The target is a DUF6794 domain-containing protein from Monoglobus pectinilyticus, or possibly one domain of it: MNLYSEIENIFPTLESLFSEKDLLKFKNTRIIDLYRYHFGLGTWIRNNLIYPKDSVLCDLFIENGIEQPDDMSSFIIKLFHYYVWNKI

The starting design is a 91-residue minibinder: SEEERARLRELRERLARARREADEALRRAGLEGSVFLSEEEIEEAEAIYAEVLVRNFSEEELEELRRNGFLYPLVSVRALERALAEVRQEQ

Computed backbone of the complex, before any changes:
């Protein structure tokens, strides 16, 4: 099972969390400022996709050498930002 | 050295647990429900995270985690220093 494929599968779900206004703001956020989403979007990702018992996504991160939940959510946010940027 | 690697591994495991504790504290404070936080809410979240870290780690352990890049950019230096000052006053 591939980590990147599993992350890509969650992008529609992540997108659904945003209003159009908030998604545009997220798209226009500089890469160096993406850490600001750590406590909002990142907290949601950790609580819903990483911390649940037997999370396949969490296991895949660990198998790929990413063991800290904050790094897992940060990685997802960066990929999601790239996805959003390339949709328009 | 193997001792240094084992110690860092233990610190990182403790850090992962402390981060989970901090995320629970953020949820109880009502900071979980929005994908976007205002600057003021981010400052509050940073303060909560810093408080959890200083309760779980010594100053020496926190500096080691910072030197190894495990705290940046999650907690500003300012938020961590403020939380440490509060712990020192309690002692």
């Amino acid at each position: 099972m591939n980590l990147y494929s599993e992350i890509e599968n969650i992008f529609p779900t992540l997108e659904s969390l945003f209003s159009e206004k908030d998604l545009l703001k997220f798209k226009n956020t500089r890469i160096i400022d993406l850490y600001r989403y750590h406590f909002g979007l990142g907290t949601w990702i950790r609580n819903n996709l990483i911390y649940p018992k037997d999370s396949v996504l969490c296991d895949l991160f660990i198998e790929n050498g990413i063991e800290q939940p904050d790094d897992m959510s940060s990685f997802i946010i960066k990929l999601f930002h790239y996805y959003v940027w390339n949709k328009i | 050295s193997e001792e240094e690697r084992a110690r860092l591994r233990e610190l990182r495991e403790r850090l992962a647990r402390a981060r989970r504790e901090a995320d629970e504290a953020l949820r109880r404070a009502g900071l979980e429900g929005s994908v976007f936080l205002s600057e003021e809410e981010i400052e509050e979240a940073e303060a909560i995270y810093a408080e959890v870290l200083v309760r779980n780690f010594s100053e020496e352990e926190l500096e080691e985690l910072r030197r190894n890049g495990f705290l940046y950019p999650l907690v500003s230096v300012r938020a961590l220093e403020r939380a440490l000052a509060e712990v020192r006053q309690e002692q």

The site is mostly helical, with a loop carrying the target's Phe39 and Gly40. Hydrophobic target residues, including Leu17, Phe18, Phe39 and Leu41, lie alongside charged ones such as Arg36, Arg46 and Asp70. The binder meets this surface with its first two helices, the loop between them, and a later loop around position 73.

All structures and binding effects here are computed, and none has been tested by experiment. Each variant carries mutations in the binder and is compared with the baseline, the best design up to that point.

With Ala45 to Ile, the binder is predicted to grip the target less well. Ala45, in the second helix, rests against the target's Phe39. The variant cannot be placed reliably, so its contacts are unknown, but a branched side chain may be too large for a spot that a methyl group already fills.

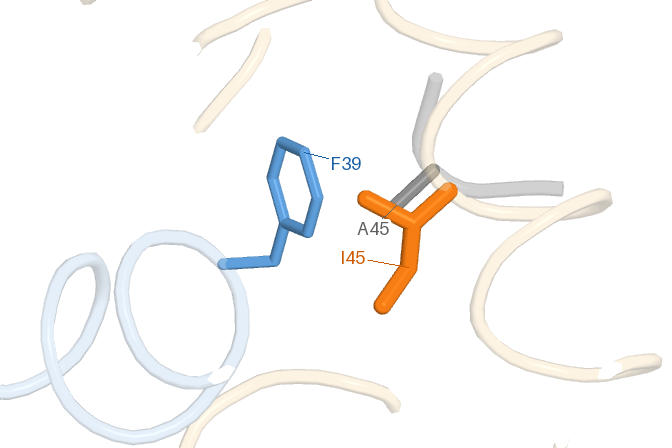
Ala45 to Ile beside the target's Phe39, with the old side chain in gray, the new one in orange and target residues in blue. These views use one predicted model apiece and draw its polar contacts as dashes; the text follows the consensus of the predictions, so the two can differ.

Following Asp23 to Trp and Ile42 to Glu, the modeled complex is less stable. Asp23, in the first helix, forms a salt bridge with the target's Arg46 and a hydrogen bond with its Tyr51, while Ile42, in the second, lies against its Arg36. Tryptophan has no carboxylate to offer, but the pose is uncertain and either mutation could be responsible.

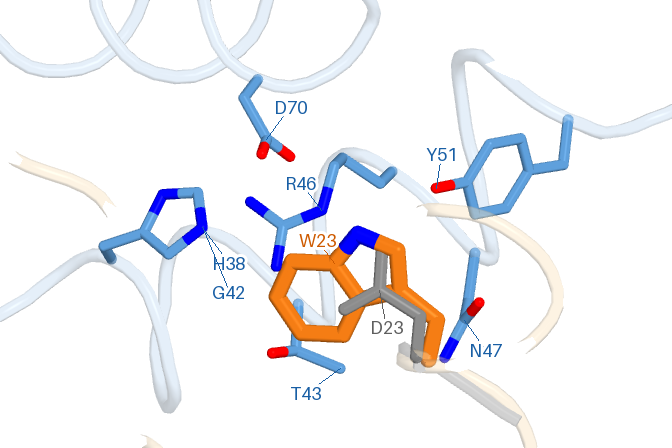
Asp23 to Trp, laid onto the earlier design's pose, near the target's Arg46, Asn47 and Tyr51.

The variant with Phe36 to Leu and Glu39 to Leu is predicted to bind about as strongly as the baseline, which stays in place. The binder's loop residue Phe36 touches the target's Lys25 and Tyr37, and Glu39 in the second helix pairs with its Arg36. No dependable pose emerges, though the tie suggests that neither the ring nor the charge is essential at this stage.

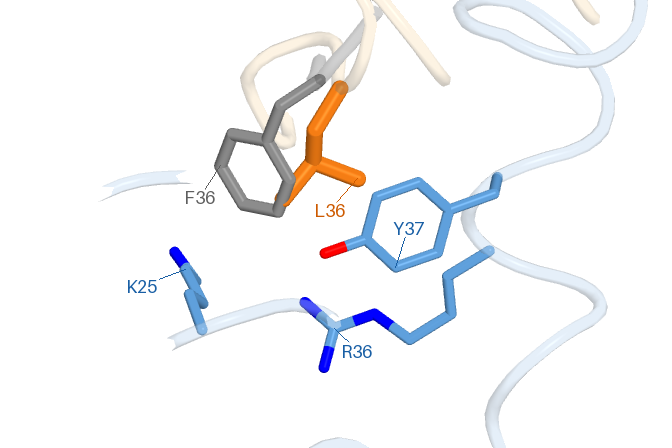
Phe36 to Leu beside the target's Lys25, Arg36 and Tyr37.

Given Asp23 to Lys and Leu74 to Pro, the binder is expected to bind about as before, and neither is kept. Lysine reverses the charge facing the target's Arg46, while proline replaces a loop leucine that leans on its His38 and Asp70. One mutation might offset the other, but with no reliable pose the tie remains unexplained.

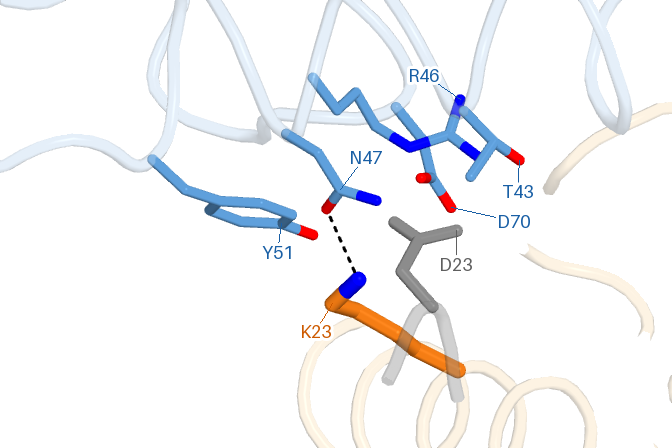
Asp23 to Lys near the target's Arg46, Tyr51 and Asp70.

With Asp23 to Tyr alone, the predicted grip is weaker. This time the loss belongs to position 23. The new contacts are unresolved, but a large neutral ring is plausibly a poor substitute for a short acid that reaches both Arg46 and Tyr51 on the target.

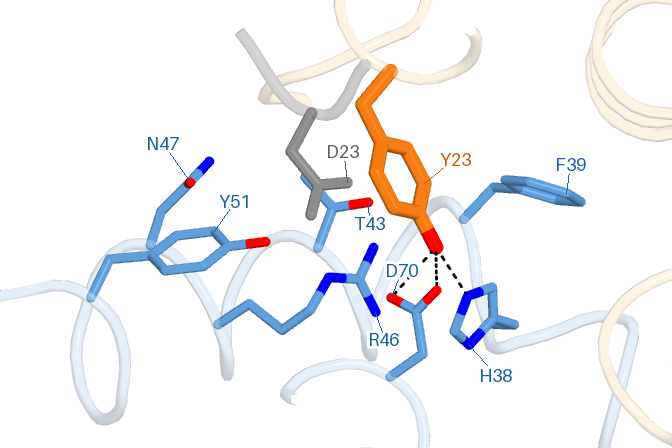
Asp23 to Tyr among the target's Thr43, Arg46, Asn47 and Tyr51.

Following Asp23 to Tyr and Leu74 to Lys, the complex is computed to be less stable. Lysine could in principle pair with the target's Asp70, which Leu74 touches, but there is no trustworthy pose to show this. Whatever it contributes does not make up for the tyrosine.

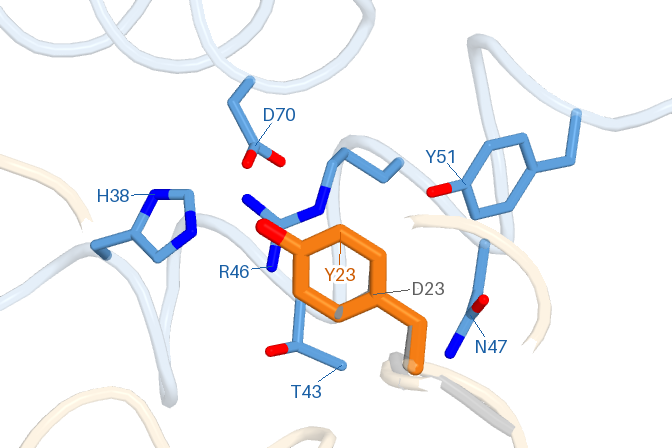
Asp23 to Tyr, laid onto the earlier design's pose, near the target's His38, Arg46 and Tyr51.

The variant with Glu32 to Phe and Glu39 to Ser is predicted to bind more weakly than the baseline. Glu32, in the connecting loop, lies against the target's Thr43, and serine cannot keep Glu39's salt bridge to the target's Arg36. The pose is again uncertain. An earlier variant tolerated losing the charge at 39, which casts some suspicion on the phenylalanine without isolating it.

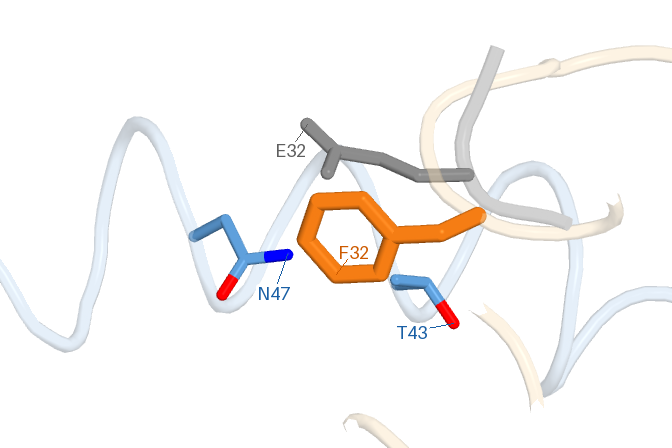
Glu32 to Phe beside the target's Thr43 and Asn47.

Carrying Asp23 to Tyr and Glu39 to Gln, the binder is expected to bind less readily. These mutations remove the acids that pair with the target's Arg46 and Arg36, and no clear pose results. Tyrosine is unfavorable on its own, so little can be concluded about the glutamine.

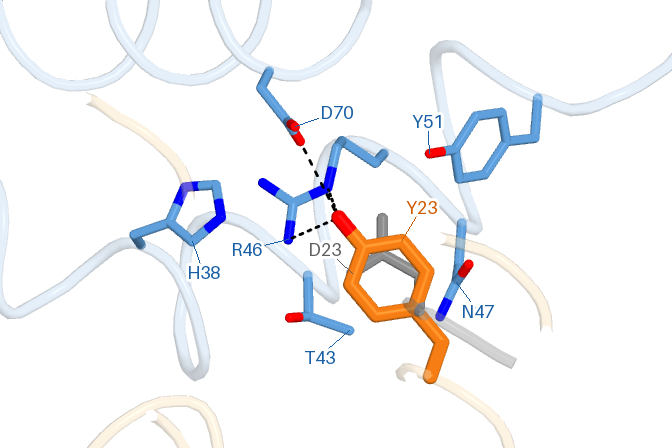
Asp23 to Tyr near the target's Arg46, Asn47 and Tyr51.

With Leu31 to Tyr and Glu32 to Gln, the modeled grip is poorer. Leu31, also in the connecting loop, only grazes the target's Phe39. Glutamine keeps roughly the shape of Glu32 beside the target's Thr43 but drops its charge. Either the added ring or the missing charge could matter, and the pose is too doubtful to decide.

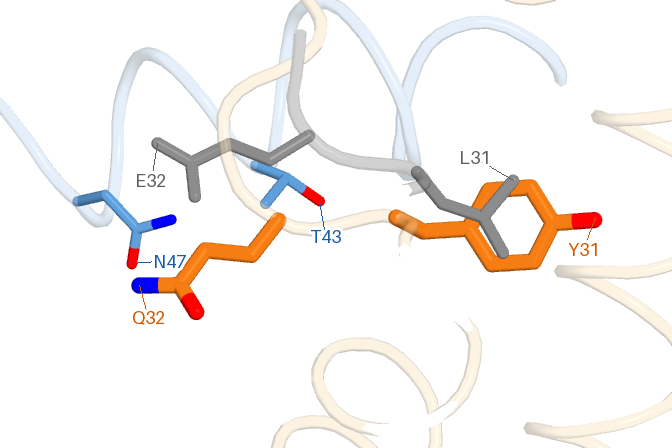
Leu31 to Tyr and Glu32 to Gln, with the target's Thr43 and Asn47.

Following Arg20 to Met and Leu31 to Trp, the complex is predicted to be about equally stable, so the baseline stands. Methionine lies against the target's Tyr51 just as arginine did, suggesting that this first-helix contact needs a long side chain more than a charge. Trp31 finds no lasting partner. Elsewhere, the binder's Arg12 gains packing against the target's Gln68, while Glu32 slips off its Thr43.

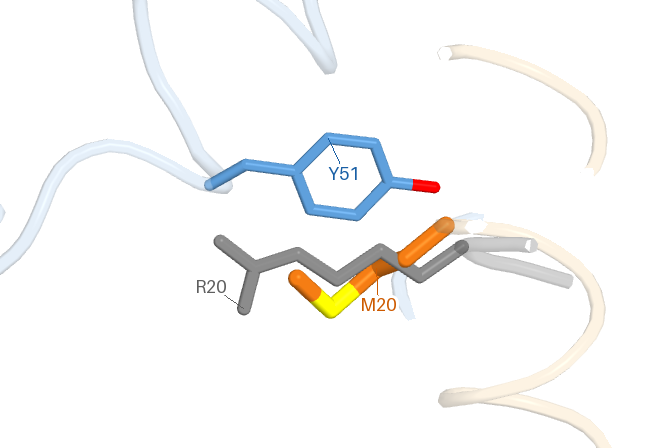
Arg20 to Met against the target's Tyr51.

The variant with Leu74 to Gly is predicted to bind more strongly and becomes the baseline. Leucine touched the target's His38 and Asp70, whereas glycine makes no persistent contact, and the binder's Phe36 also loses touch with the target's Lys25. Lost contacts do not explain a gain. Perhaps a greasy side chain was awkward against this polar patch, or glycine lets the loop relax.

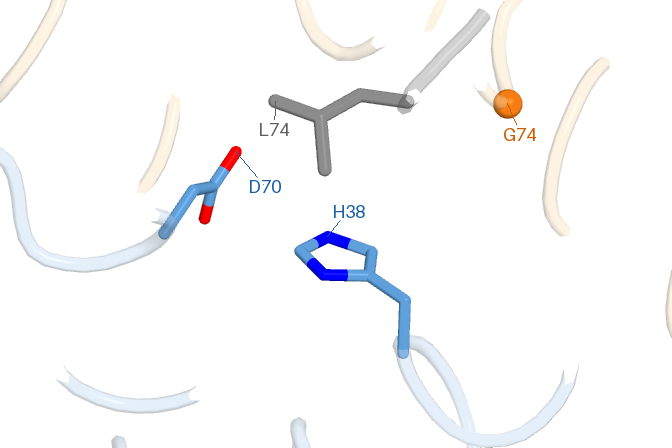
Leu74 to Gly beside the target's His38 and Asp70.

With Arg19 to Lys and Asp23 to Tyr added, the binder is expected to bind far less readily. Arg19, in the first helix, forms a salt bridge with the target's Asp70, which lysine could in principle preserve. The variant has no reliable pose. The result fits the earlier cost of tyrosine at 23, though lysine's share is unknown.

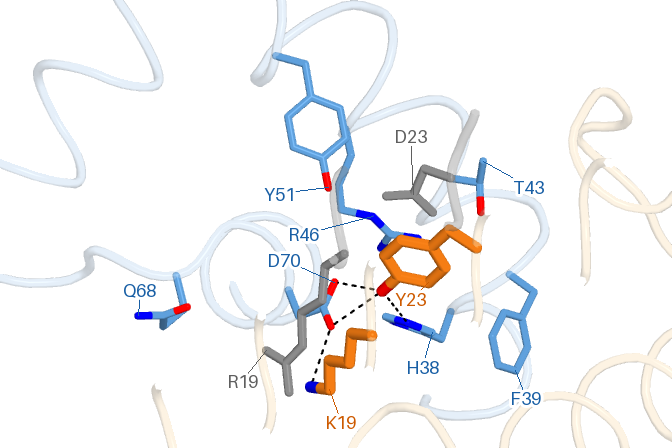
Arg19 to Lys and Asp23 to Tyr near the target's Arg46, Tyr51 and Asp70.

With Asp23 to Asn and Leu26 to Tyr, the predicted grip is far worse. Asparagine is close to aspartate in size but cannot form a salt bridge with the target's Arg46. Tyrosine enlarges a first-helix residue that sits on the target's Phe39. Lost charge and crowding are both plausible, and the uncertain pose does not separate them.

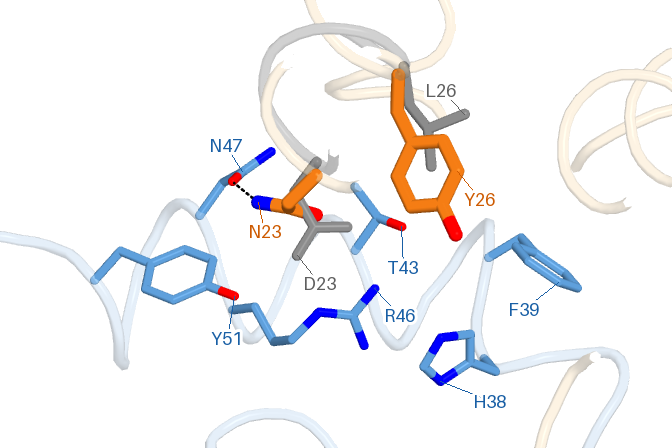
Asp23 to Asn and Leu26 to Tyr, with the target's Phe39, Thr43, Arg46 and Tyr51.

Following Ile42 to Val and Pro73 to Asn, the modeled complex is more stable, and both mutations join the baseline. Ile42 by now only brushes the target's Arg36, and valine has no regular contact. Pro73 had no steady partner in the outgoing baseline, but asparagine settles against the target's His38 and Asp70, a polar side chain on a polar patch.

The binder's Arg19 also gains a hydrogen bond to the target's His38, although it now lies near the like-charged Arg46. Binder Asp23 is no longer close to the target's similarly negative Asp70, and binder Tyr49 loses its hydrogen bond to that acid. The contacts point toward Asn73, but the valine's contribution is not separated out.

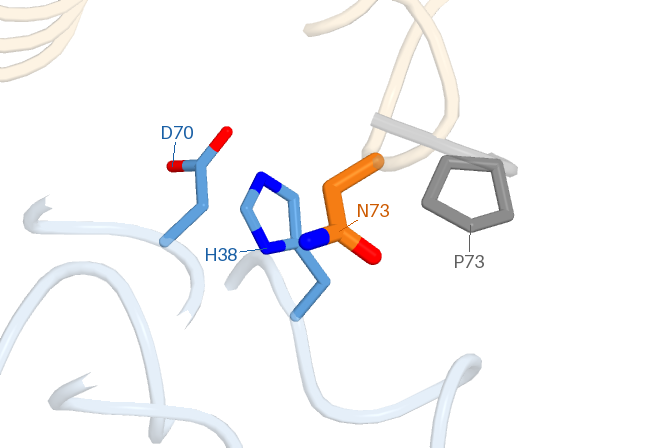
Pro73 to Asn beside the target's His38 and Asp70.

The variant with Leu71 to Gly is predicted to bind far more weakly than the baseline. Neither residue at this loop position keeps contact with the target, so the effect is probably indirect: leucine may support the binder's own shape. Consistent with a shift, Arg19 leaves the target's His38 for its Gln68, Ala16 leaves its Pro69, and Asp23 is again near its Asp70. Tyr49 regains its hydrogen bond to that acid, evidently without compensating.

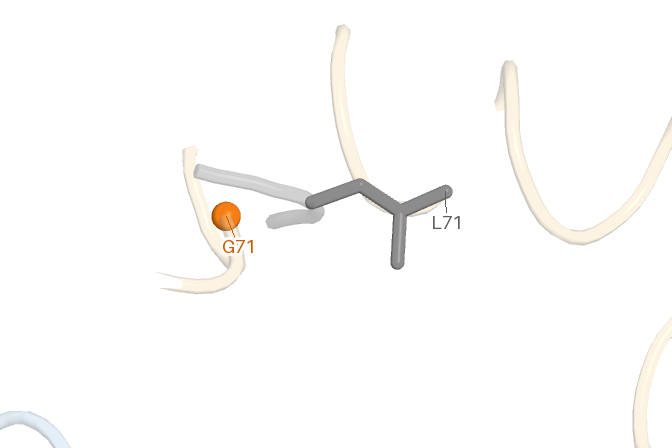
Leu71 to Gly, with no target residue close enough to be drawn.

Given Arg19 to Lys and Phe70 to Ser, the binder is expected to bind more readily, and this becomes the baseline. Lys19 keeps the salt bridge to the target's Asp70 while shedding arginine's contact with its His38 and the close approach to its Arg46. Position 70, in the binder's later loop, has no stable target contact before or after. The binder's Val35 gains contact with the target's Asp22, while Arg12, Ala16 and Arg20 lose contacts with its Gln68, Pro69 and Tyr51, respectively.

Relief of charge repulsion may help, but the serine could also act through the loop. Lysine at 19 is at least compatible with a gain, which suggests that tyrosine drove the loss when those two were paired.

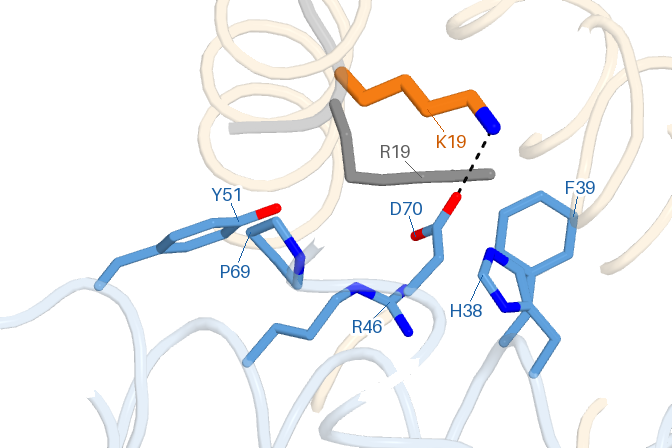
Arg19 to Lys near the target's His38, Arg46 and Asp70.

With Ser34 to Gln and Asn73 to Ser, the computed grip is weaker. Gln34, in the connecting loop, skims the target's Gly40 and Leu41 as serine did. Ser73 still touches the target's Asp70 but loses the packing and backbone hydrogen bond that Asn73 made with its His38, possibly because it is too short. The binder's Arg27 also loses a hydrogen bond to the backbone of the target's Asn47.

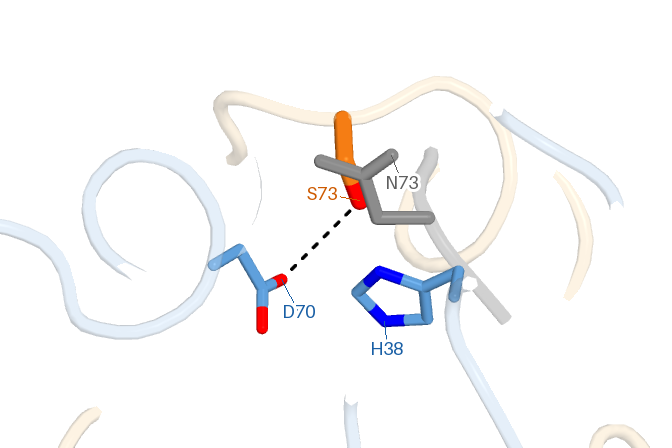
Asn73 to Ser beside the target's His38 and Asp70.

Following Ser34 to Thr and Tyr72 to His, the complex is predicted to be less stable. Thr34 now reaches the target's Leu17 and Phe18 and hydrogen bonds to its Asp22. His72 hydrogen bonds to the target's Asp71, which tyrosine hardly touched, and the binder's Gly33 and Leu37 gain backbone hydrogen bonds. However, Val35 loses the target's Leu17, Glu32 its bond to the target's Asn48, and Arg27 its bond to the target's Asn47. The loop seems to rearrange, and the new contacts may be worth less than those they displace.

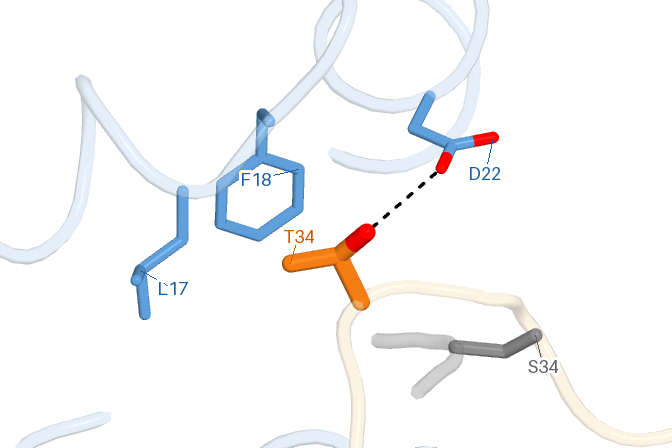
Ser34 to Thr, with the old binder laid onto the new pose, near the target's Leu17, Phe18 and Asp22.

The best design combines Arg19 to Lys, Ile42 to Val, Phe70 to Ser, Pro73 to Asn and Leu74 to Gly. It is predicted to bind far better than the start, with a confidently modeled interface: SEEERARLRELRERLARAKREADEALRRAGLEGSVFLSEEEVEEAEAIYAEVLVRNFSEEELEELRRNGSLYNGVSVRALERALAEVRQEQ

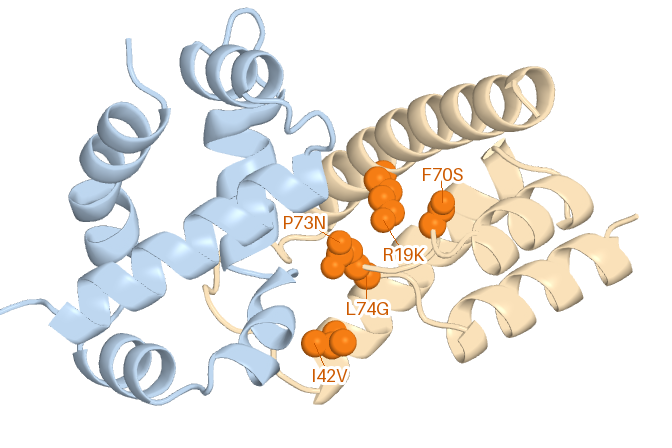
The whole final complex, with the target in pale blue, the binder in pale orange and side chains that differ from the start as orange spheres.

For this target, the predictions favor close packing around its Phe39, supplied by the binder's Leu26, Leu37, Ala45, Glu46 and Tyr49, with position 45 kept small. The binder's hydrophobic Val35 covers the target's Leu17, Phe18 and Leu41 and pairs backbones with Leu41, while binder Phe36 lies against the target's Lys25, Arg36 and Tyr37.

Around that center, the models favor matched polar groups: aspartate at 23 for the target's Arg46 and Tyr51, a positive side chain at 19 for its Asp70, and a long one at 20 for its Tyr51. The binder's Arg27 and Glu32 supply hydrogen bonds to the target's Asn47 and, for Glu32, Asn48. By the target's His38 and Asp70, the preferred loop has asparagine at 73 and glycine at 74, with leucine retained at 71. The predictions argue against an aromatic ring at 23, isoleucine at 45, glycine at 71, and adding loop contacts at the expense of established ones.